User: What is the target, and where does the binder sit?

Target sequence: QIDSPGAVEDYLRLRIGTRPHEVFVTLYLDARHGLIDVEESARGSLTRMAVYPREIVRRALVLNAAALIIAHNHPSGAVQPSAEDRRLTRVLHEALALIDAKLLDHVVVGTADTFSFARAGWL

Starting nanobody: QLQLVESGGGLVQAGGSMRLSCAASGSSSIEIVGWHRQAPGKQRELVAAILDGVTRYDDSVKGRFTISRDNTKNTVYLQMNSLKVEDTAVYYCARFNLIGDIEAKYWGQGTQVTVSS

Co-folded model of the target and the binder:
């Protein structure tokens, strides 16, 4: 059960915090923020992870998700979001709003810390 | 520049039918399309959305409205059947392009639908 920001961060630390590669994960939530599904994105190229906003939005429609949380890790341990992380977050936020779904947060997971877009006021 | 042209609105009696069209000029790579409506004194609300044949409907219109897409004409339709007075609103077509770096949500100018009793 994922029902608080702390629970989400604990879950994400457990799931992706020690992975040696960047892993992008999407949590699909119902209207009461109950977890519907968790999906990891397929790894794209050797130089960067492929994340396809179109496929995330399509899955949100298929699952009838009302809300999403996205997350990824930085194997380096640093949690500062990249410019690409900020762009992806903005694109998903706008696309999900079109289908009346809410992007609740984007969490960047390091070895000891997390960064929350929502807590930073970036969502 | 992408432009959205809505058509098909007007006056219809309760129980009647109407089809709205949303055509895009310019780019043909439109990923998400949604119809929204705003009744007088109310906030804009989603009516229906479509992406790759996957659809979503507001509960108030399920079974009465159908959203569809004709890729050969780059046009999205909203077929509205069994219309009720409470469906009276300005209907807006919205499209979002998910290809490329441009954060581009496009809204049409709106078309009035008035359902009379």
């Amino acid at each position: 059960q994922i029902d608080s920001p702390g629970a989400v961060e604990d879950y994400l630390r457990l799931r992706i915090g020690t992975r040696p590669h960047e892993v992008f994960v999407t949590l699909y939530l119902d209207a009461r923020h109950g977890l519907i599904d968790v999906e990891e994105s397929a790894r794209g190229s050797l130089t960067r992870m492929a994340v396809y906003p179109r496929e995330i939005v399509r899955r949100a429609l298929v699952l009838n998700a009302a809300a999403l949380i996205i997350a990824h890790n930085h194997p380096s341990g640093a949690v500062q979001p990249s410019a690409e992380d900020r762009r992806l977050t903005r694109v998903l936020h706008e696309a999900l709003a079109l289908i009346d779904a809410k992007l609740l947060d984007h969490v960047v997971v390091g070895t000891a810390d997390t960064f929350s877009f929502a807590r930073a006021g970036w969502l | 520049q992408l432009q959205l042209v809505e058509s098909g609105g007007g006056l219809v009696q309760a129980g009647g039918s109407m089809r709205l069209s949303c055509a895009a000029s310019g780019s043909s790579s439109i990923e998400i399309v949604g119809w929204h409506r705003q009744a007088p004194g109310k906030q804009r609300e989603l009516v229906a959305a479509i992406l790759d044949g996957v659809t979503r409907y507001d509960d108030s219109v399920k079974g009465r409205f159908t959203i569809s897409r004709d890729n050969t004409k780059n046009t999205v339709y909203l077929q509205m059947n069994s219309l009720k007075v409470e469906d009276t609103a300005v209907y807006y077509c919205a499209r979002f392009n998910l290809i490329g770096d441009i954060e581009a949500k496009y809204w049409g100018q709106g078309t009035q639908v008035t359902v009379s009793s």

Model: The target is the MPN domain of Bamb_2548, a UPF0758 protein from Burkholderia ambifaria. Its site is mostly helical, with hydrophobic Val57, Leu61, Ala95, Leu98 and Ile99 alongside charged Arg54, Arg58, Arg87 and Glu94. All structures and binding outcomes here come from computation, not experiment. Numbering is sequential along each chain and follows no antibody scheme.

User: What does E31R+I32L do in CDR1?

Model: Predicted affinity is far lower. In the starting binder, Glu31 forms a salt bridge with target Arg54, and Ile32 rests against target Val57, Ala95 and Leu98. The mutant cannot be placed reliably. Repulsion between arginines is plausible, but neither mutation is isolated.

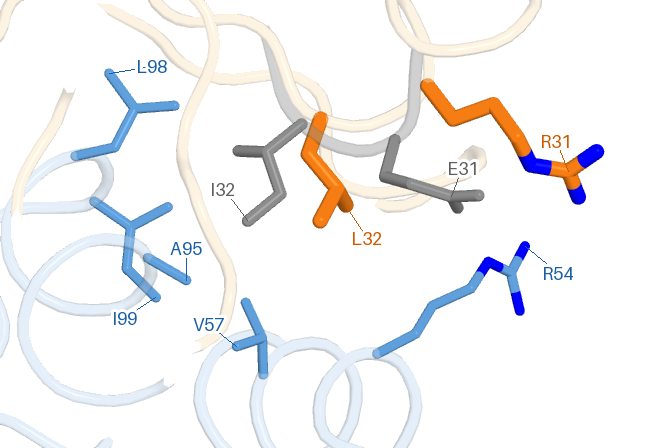
E31R+I32L overlaid on the earlier pose near target Arg54, Val57 and Leu98, with old side chains gray, new ones orange and target residues blue. The close-ups each come from a single predicted structure, whose polar contacts are dashed; the text goes by what most predictions agree on, which may be fewer bonds.

User: And I32L+V54D?

Model: The calculation strongly disfavors it and finds no dependable pose. Binder Val54 in CDR2 normally lies against target Arg58, Leu61 and Val62. A charge may suit that largely hydrophobic patch poorly, though either mutation could contribute.

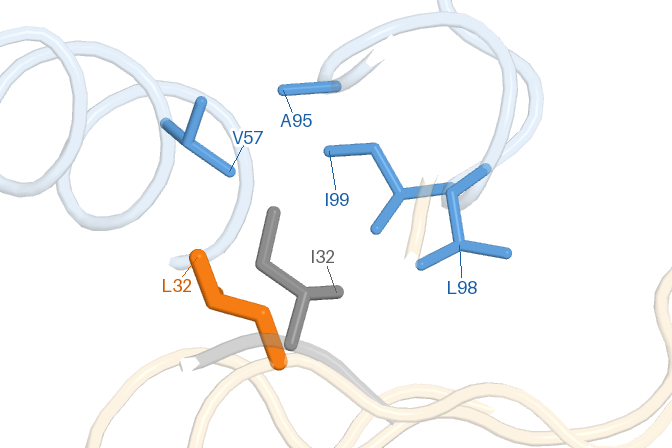
I32L overlaid on the earlier pose beside target Val57, Ala95, Leu98 and Ile99.

User: What about F96N in CDR3?

Model: The predicted effect is strongly negative. Binder Phe96 covers target Glu94 and Ala95, and with asparagine the binding mode becomes uncertain. A small polar amide probably cannot replace the ring's broad surface.

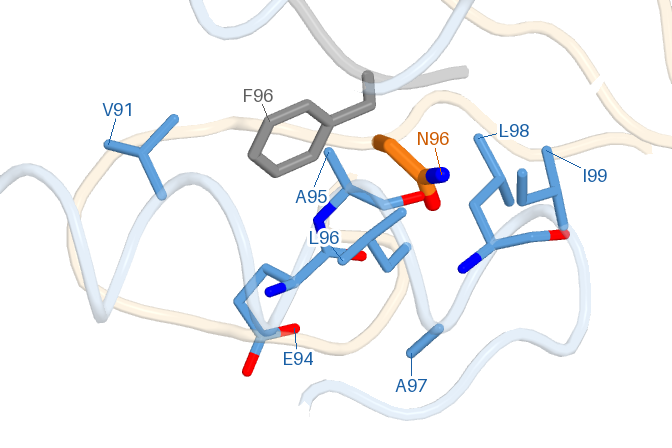
F96N overlaid on the earlier pose near target Val91, Glu94 and Ala95.

User: How does L51A fare in CDR2?

Model: Predicted affinity is lower. Binder Leu51 touches target Arg54, Val57, Arg58 and Leu61, whereas alanine only grazes Leu61. Binder Asp52 and Phe96 gain contacts, but these apparently do not repay the lost packing.

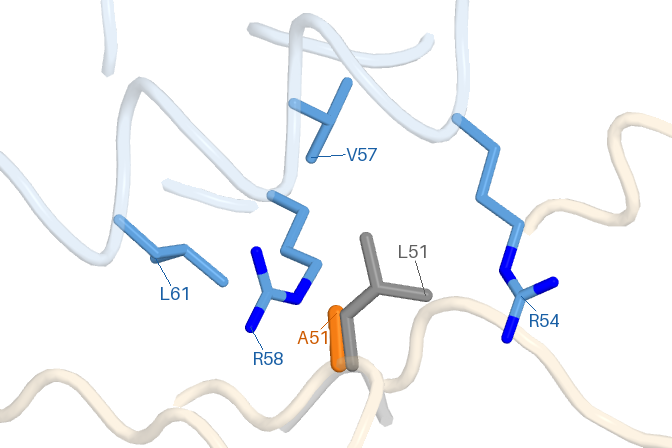
L51A beside target Arg54, Val57, Arg58 and Leu61.

User: What happens with I32F+V54W?

Model: This mutant is heavily disfavored by the calculation. Aromatics replace compact binder side chains that meet target Val57 and Leu98 at position 32 and target Leu61 and Val62 at position 54. Crowding is possible, but no reliable pose emerges to show it.

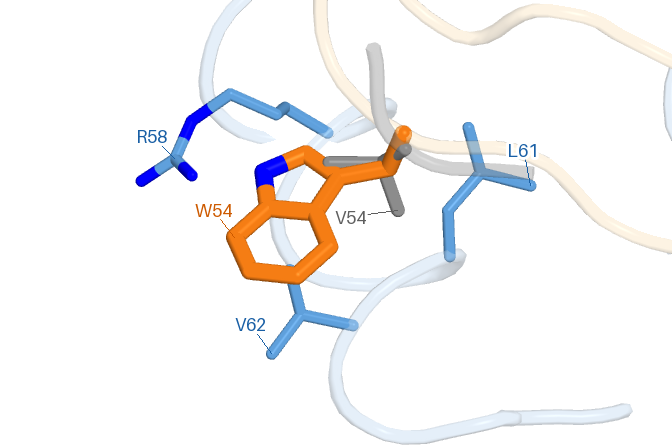
V54W overlaid on the earlier pose near target Arg58, Leu61 and Val62.

User: And I30E in CDR1?

Model: Predicted affinity is higher, making this the running best. Binder Ile30 has no lasting target contact, while Glu30 lies against target Arg54. An acid beside that positive side chain plausibly helps. Elsewhere, binder Phe96 gains target Val91, and binder Leu51 loses target Leu61.

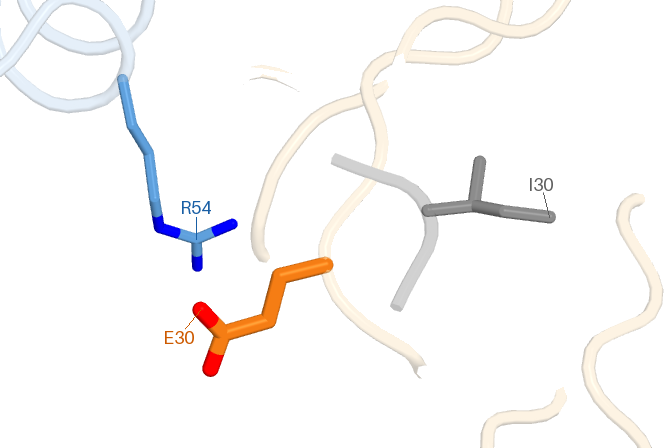
I30E beside target Arg54, with the old binder overlaid on the new pose.

User: With Glu30 carried forward, what does I32W do?

Model: It has a large negative predicted effect. In the running best, binder Ile32 nestles against target Leu98 and Ile99, but the mutant has no trustworthy placement. Tryptophan is probably too bulky for this space.

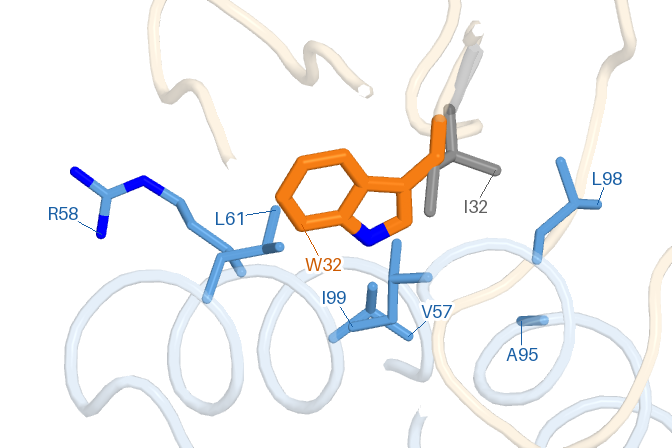
I32W overlaid on the earlier pose among target Val57, Leu61, Leu98 and Ile99.

User: What about L98G in the binder's CDR3?

Model: The calculation disfavors it. Binder Leu98 presses against target Arg54 and Val57, while glycine merely brushes target Pro53 and Arg54. Removing the side chain likely costs hydrophobic burial and may loosen the loop.

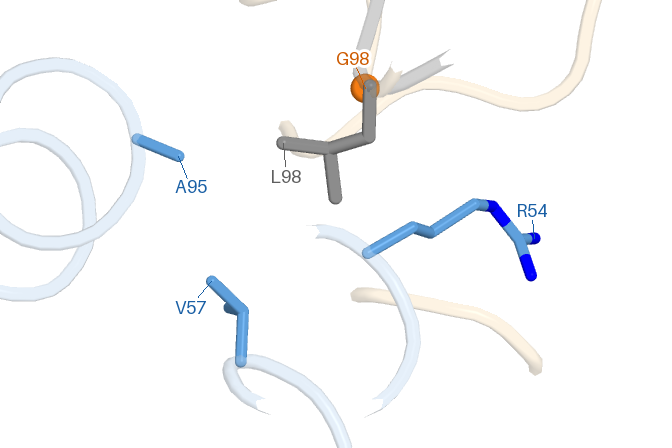
L98G near target Arg54, Val57 and Ala95.

User: And I32V+G34M in CDR1?

Model: Predicted affinity is much lower. Binder Val32 only skims target Val57 and Ile99, giving up isoleucine's hold on target Leu98, which binder Met34 now contacts more fully than glycine does. Binder Asp58 also approaches the like-charged target Asp100, and binder Arg56 loses its hydrogen bond to target Ala60. The pair may shift the binder's seating.

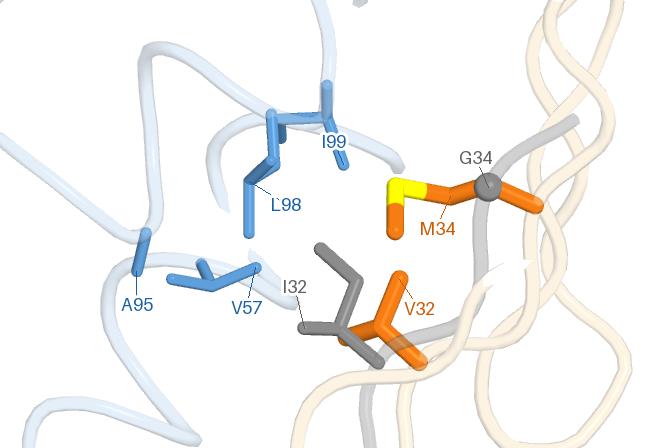
I32V+G34M beside target Val57, Ala95, Leu98 and Ile99.

User: How does F96L compare?

Model: The predicted effect is negative. Binder Phe96 spans target Val91, Glu94 and Ala95, but leucine keeps only Ala95. Together with the asparagine mutant, this suggests that both size and hydrophobicity matter here.

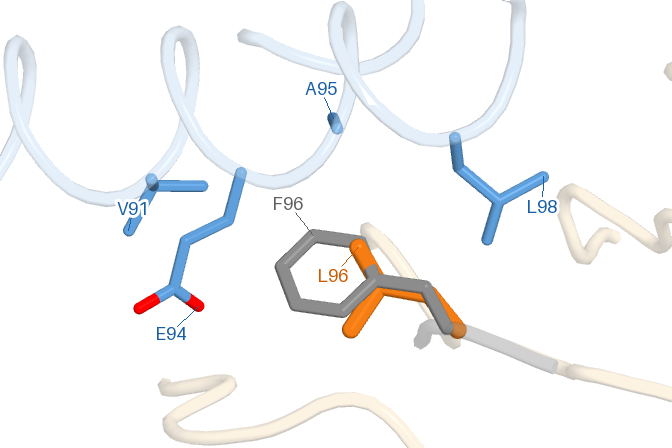
F96L near target Val91, Glu94, Ala95 and Leu98.

User: What does E30I+K105A do?

Model: It is disfavored by the calculation. Restoring binder Ile30 removes that position's contact with target Arg54, although binder Glu31 picks up a salt bridge there. In CDR3, Ala105 retains lysine's contact with target Leu98 but loses its salt bridge to target Glu94. Either lost charge could matter.

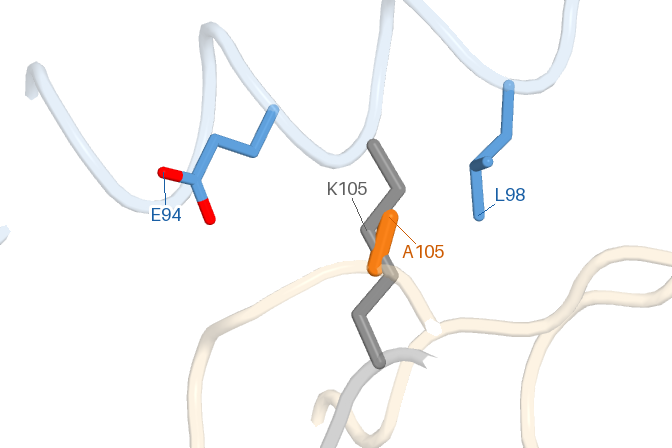
K105A beside target Glu94 and Leu98.

User: And R56W in CDR2?

Model: Predicted affinity is far lower. Binder Arg56 donates hydrogen bonds to the backbone of target Ala60, Ala65 and Ile99. Tryptophan still touches target Leu61 and hydrogen bonds to target Asn64, but the backbone network disappears. Its indole probably cannot match arginine's spread of donors.

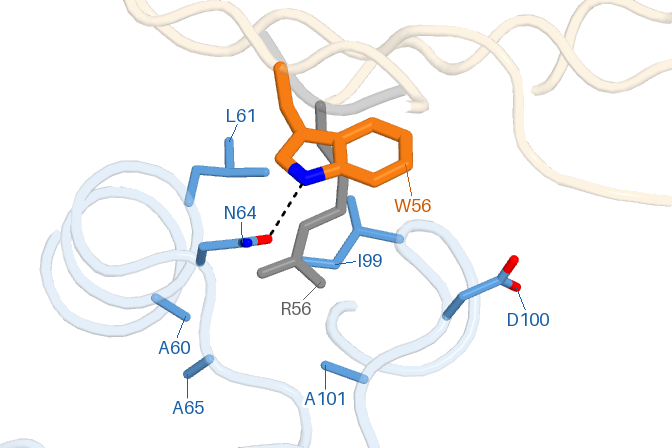
R56W among target Ala60, Leu61, Asn64, Ala65 and Ile99.

User: What about I32L+L98F?

Model: The calculation favors this mutant, and it becomes the running best. Binder Leu32 keeps target Leu98 and Ile99 and adds Val57 and Ala95. Binder Phe98 keeps target Arg54 and Val57 and adds Pro53 and Ala95. Binder Glu30 loses its packing against target Arg54 but is salt-bridged to it. Fuller hydrophobic coverage may explain the gain, though neither mutation earns separate credit. Evidently Leu32 can be accommodated, which casts suspicion on its earlier partners.

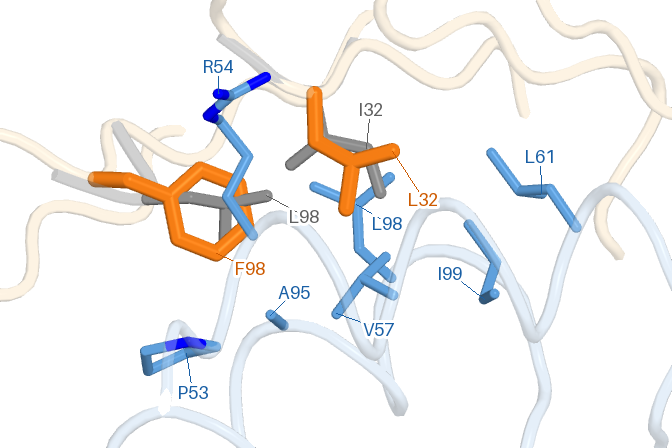
I32L+L98F among target Pro53, Arg54, Val57, Ala95, Leu98 and Ile99.

User: On that background, how does L51E+V54D fare?

Model: The predicted effect is sharply negative, and the pose is unresolved. Binder Leu51 and Val54 together cover target Arg54, Val57, Arg58, Leu61 and Val62. Despite the arginines, this helix face seems to need nonpolar partners, perhaps because burying acids strips away their water.

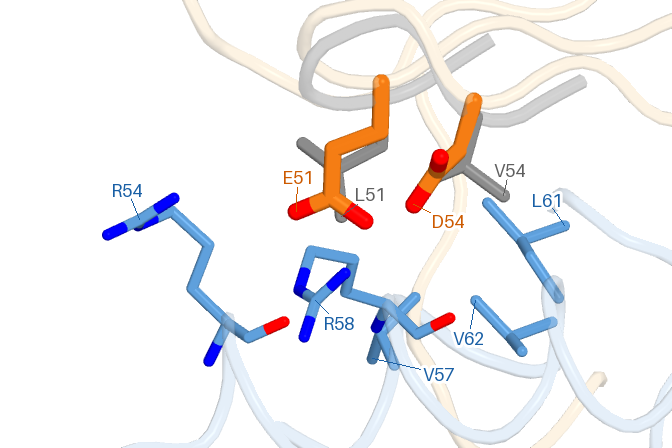
L51E+V54D overlaid on the earlier pose along target Arg54, Val57, Arg58, Leu61 and Val62.

User: And F98Y+D101T in CDR3?

Model: Predicted affinity is much lower. Of phenylalanine's contacts, binder Tyr98 retains only target Arg54, and binder Thr101 loses aspartate's salt bridge to target Arg87. The bridge from binder Glu30 to target Arg54 also goes. The added hydroxyl, the missing charge or both may be responsible.

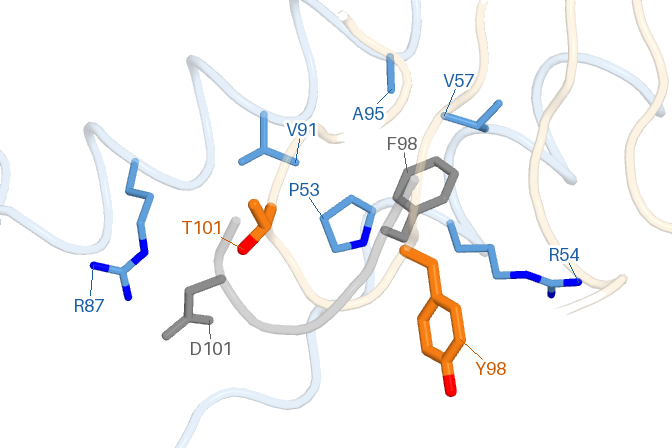
F98Y+D101T near target Pro53, Arg54, Val57 and Arg87.

User: What happens with R56I+E103F?

Model: The calculation disfavors it. Binder Ile56 touches target Leu61 but makes none of arginine's hydrogen bonds. Binder position 103 in CDR3 meets target Val91 with either side chain. The lost bonds are a plausible cause, though the pairing leaves that open.

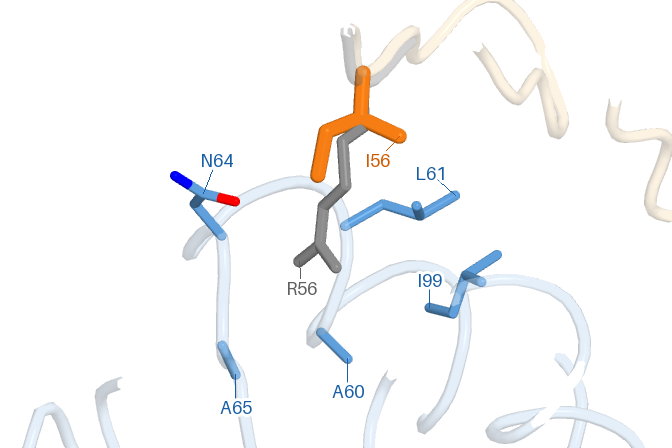
R56I beside target Ala60, Leu61, Asn64, Ala65 and Ile99.

User: What about V54W+A94D?

Model: A large negative effect is predicted. Binder Trp54 meets target Arg58, Leu61 and Val62 just as valine does, and binder Asp94 in CDR3 keeps alanine's contact with target Leu98. The contacts do not explain this result, although an acid against leucine could be costly.

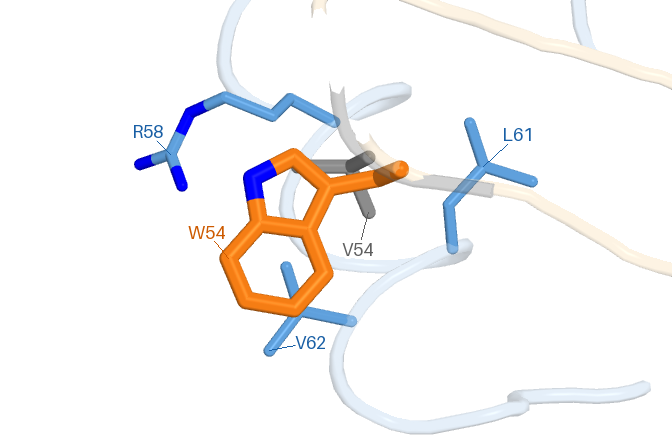
V54W against target Arg58, Leu61 and Val62.

User: And L32I+R56I?

Model: Predicted affinity is far lower. Binder Ile32 gives up leucine's reach to target Val57 and Ala95, while binder Ile56 touches target Leu61 and Ile99 without arginine's hydrogen bonds. The drop exceeds that of R56I+E103F, hinting that Leu32 contributes, though the comparison does not isolate it.

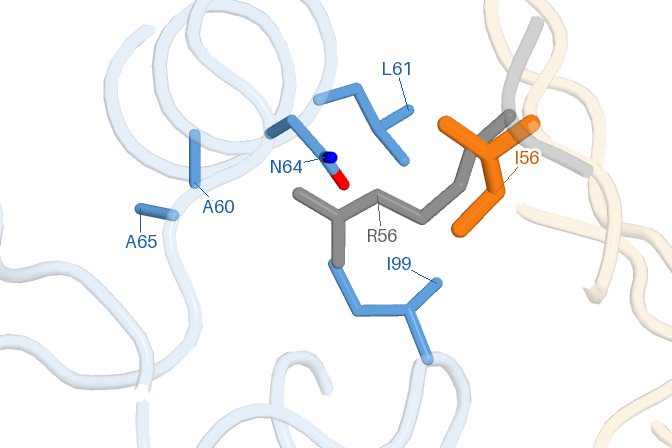
R56I near target Ala60, Leu61, Asn64, Ala65 and Ile99.

User: How does F98Q+D101E do?

Model: Its predicted effect is negative. Binder Gln98 keeps only target Pro53 from phenylalanine's patch. Binder Glu101 still touches target Arg87, but loses the salt bridge and approaches the like-charged target Glu84. Reduced packing and a misplaced charge may both contribute.

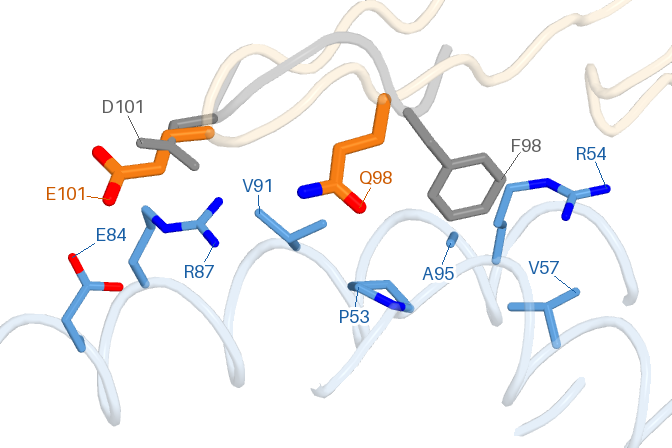
F98Q+D101E near target Pro53, Arg54, Glu84 and Arg87.

User: Which design is best overall?

Model: The one carrying I30E+I32L+L98F, whose predicted affinity is far higher than the starting nanobody's and whose interface is modelled confidently.

Final sequence: QLQLVESGGGLVQAGGSMRLSCAASGSSSEELVGWHRQAPGKQRELVAAILDGVTRYDDSVKGRFTISRDNTKNTVYLQMNSLKVEDTAVYYCARFNFIGDIEAKYWGQGTQVTVSS

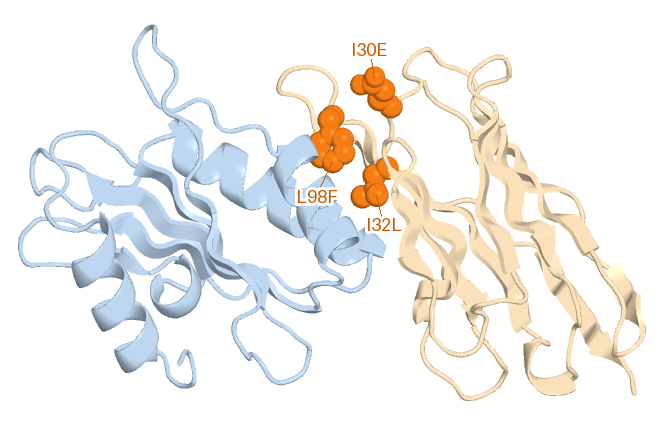
The final complex, with the target pale blue, the binder pale orange and the I30E+I32L+L98F side chains as orange spheres.

User: What does this target want from a binder?

Model: The predictions favor a closely fitted hydrophobic center. That means binder Leu32 against target Val57, Ala95, Leu98 and Ile99, binder Leu51 and Val54 along the helix bearing target Arg58, and phenylalanines at binder positions 96 and 98 flanking target Ala95.

Around that center, they favor arginine at binder position 56 for hydrogen bonds to the target backbone. They also favor complementary charges, with binder Glu30 facing target Arg54, binder Asp101 facing target Arg87 and binder Lys105 facing target Glu94, although the evidence for Asp101 and Lys105 comes from paired mutations.

The predictions argue against shrinking binder positions 51, 96 or 98 and against tryptophan at 32 or 56. Less directly, they warn against acids at 51, 54 or 94, where the binder meets nonpolar surface, even when a target arginine lies nearby.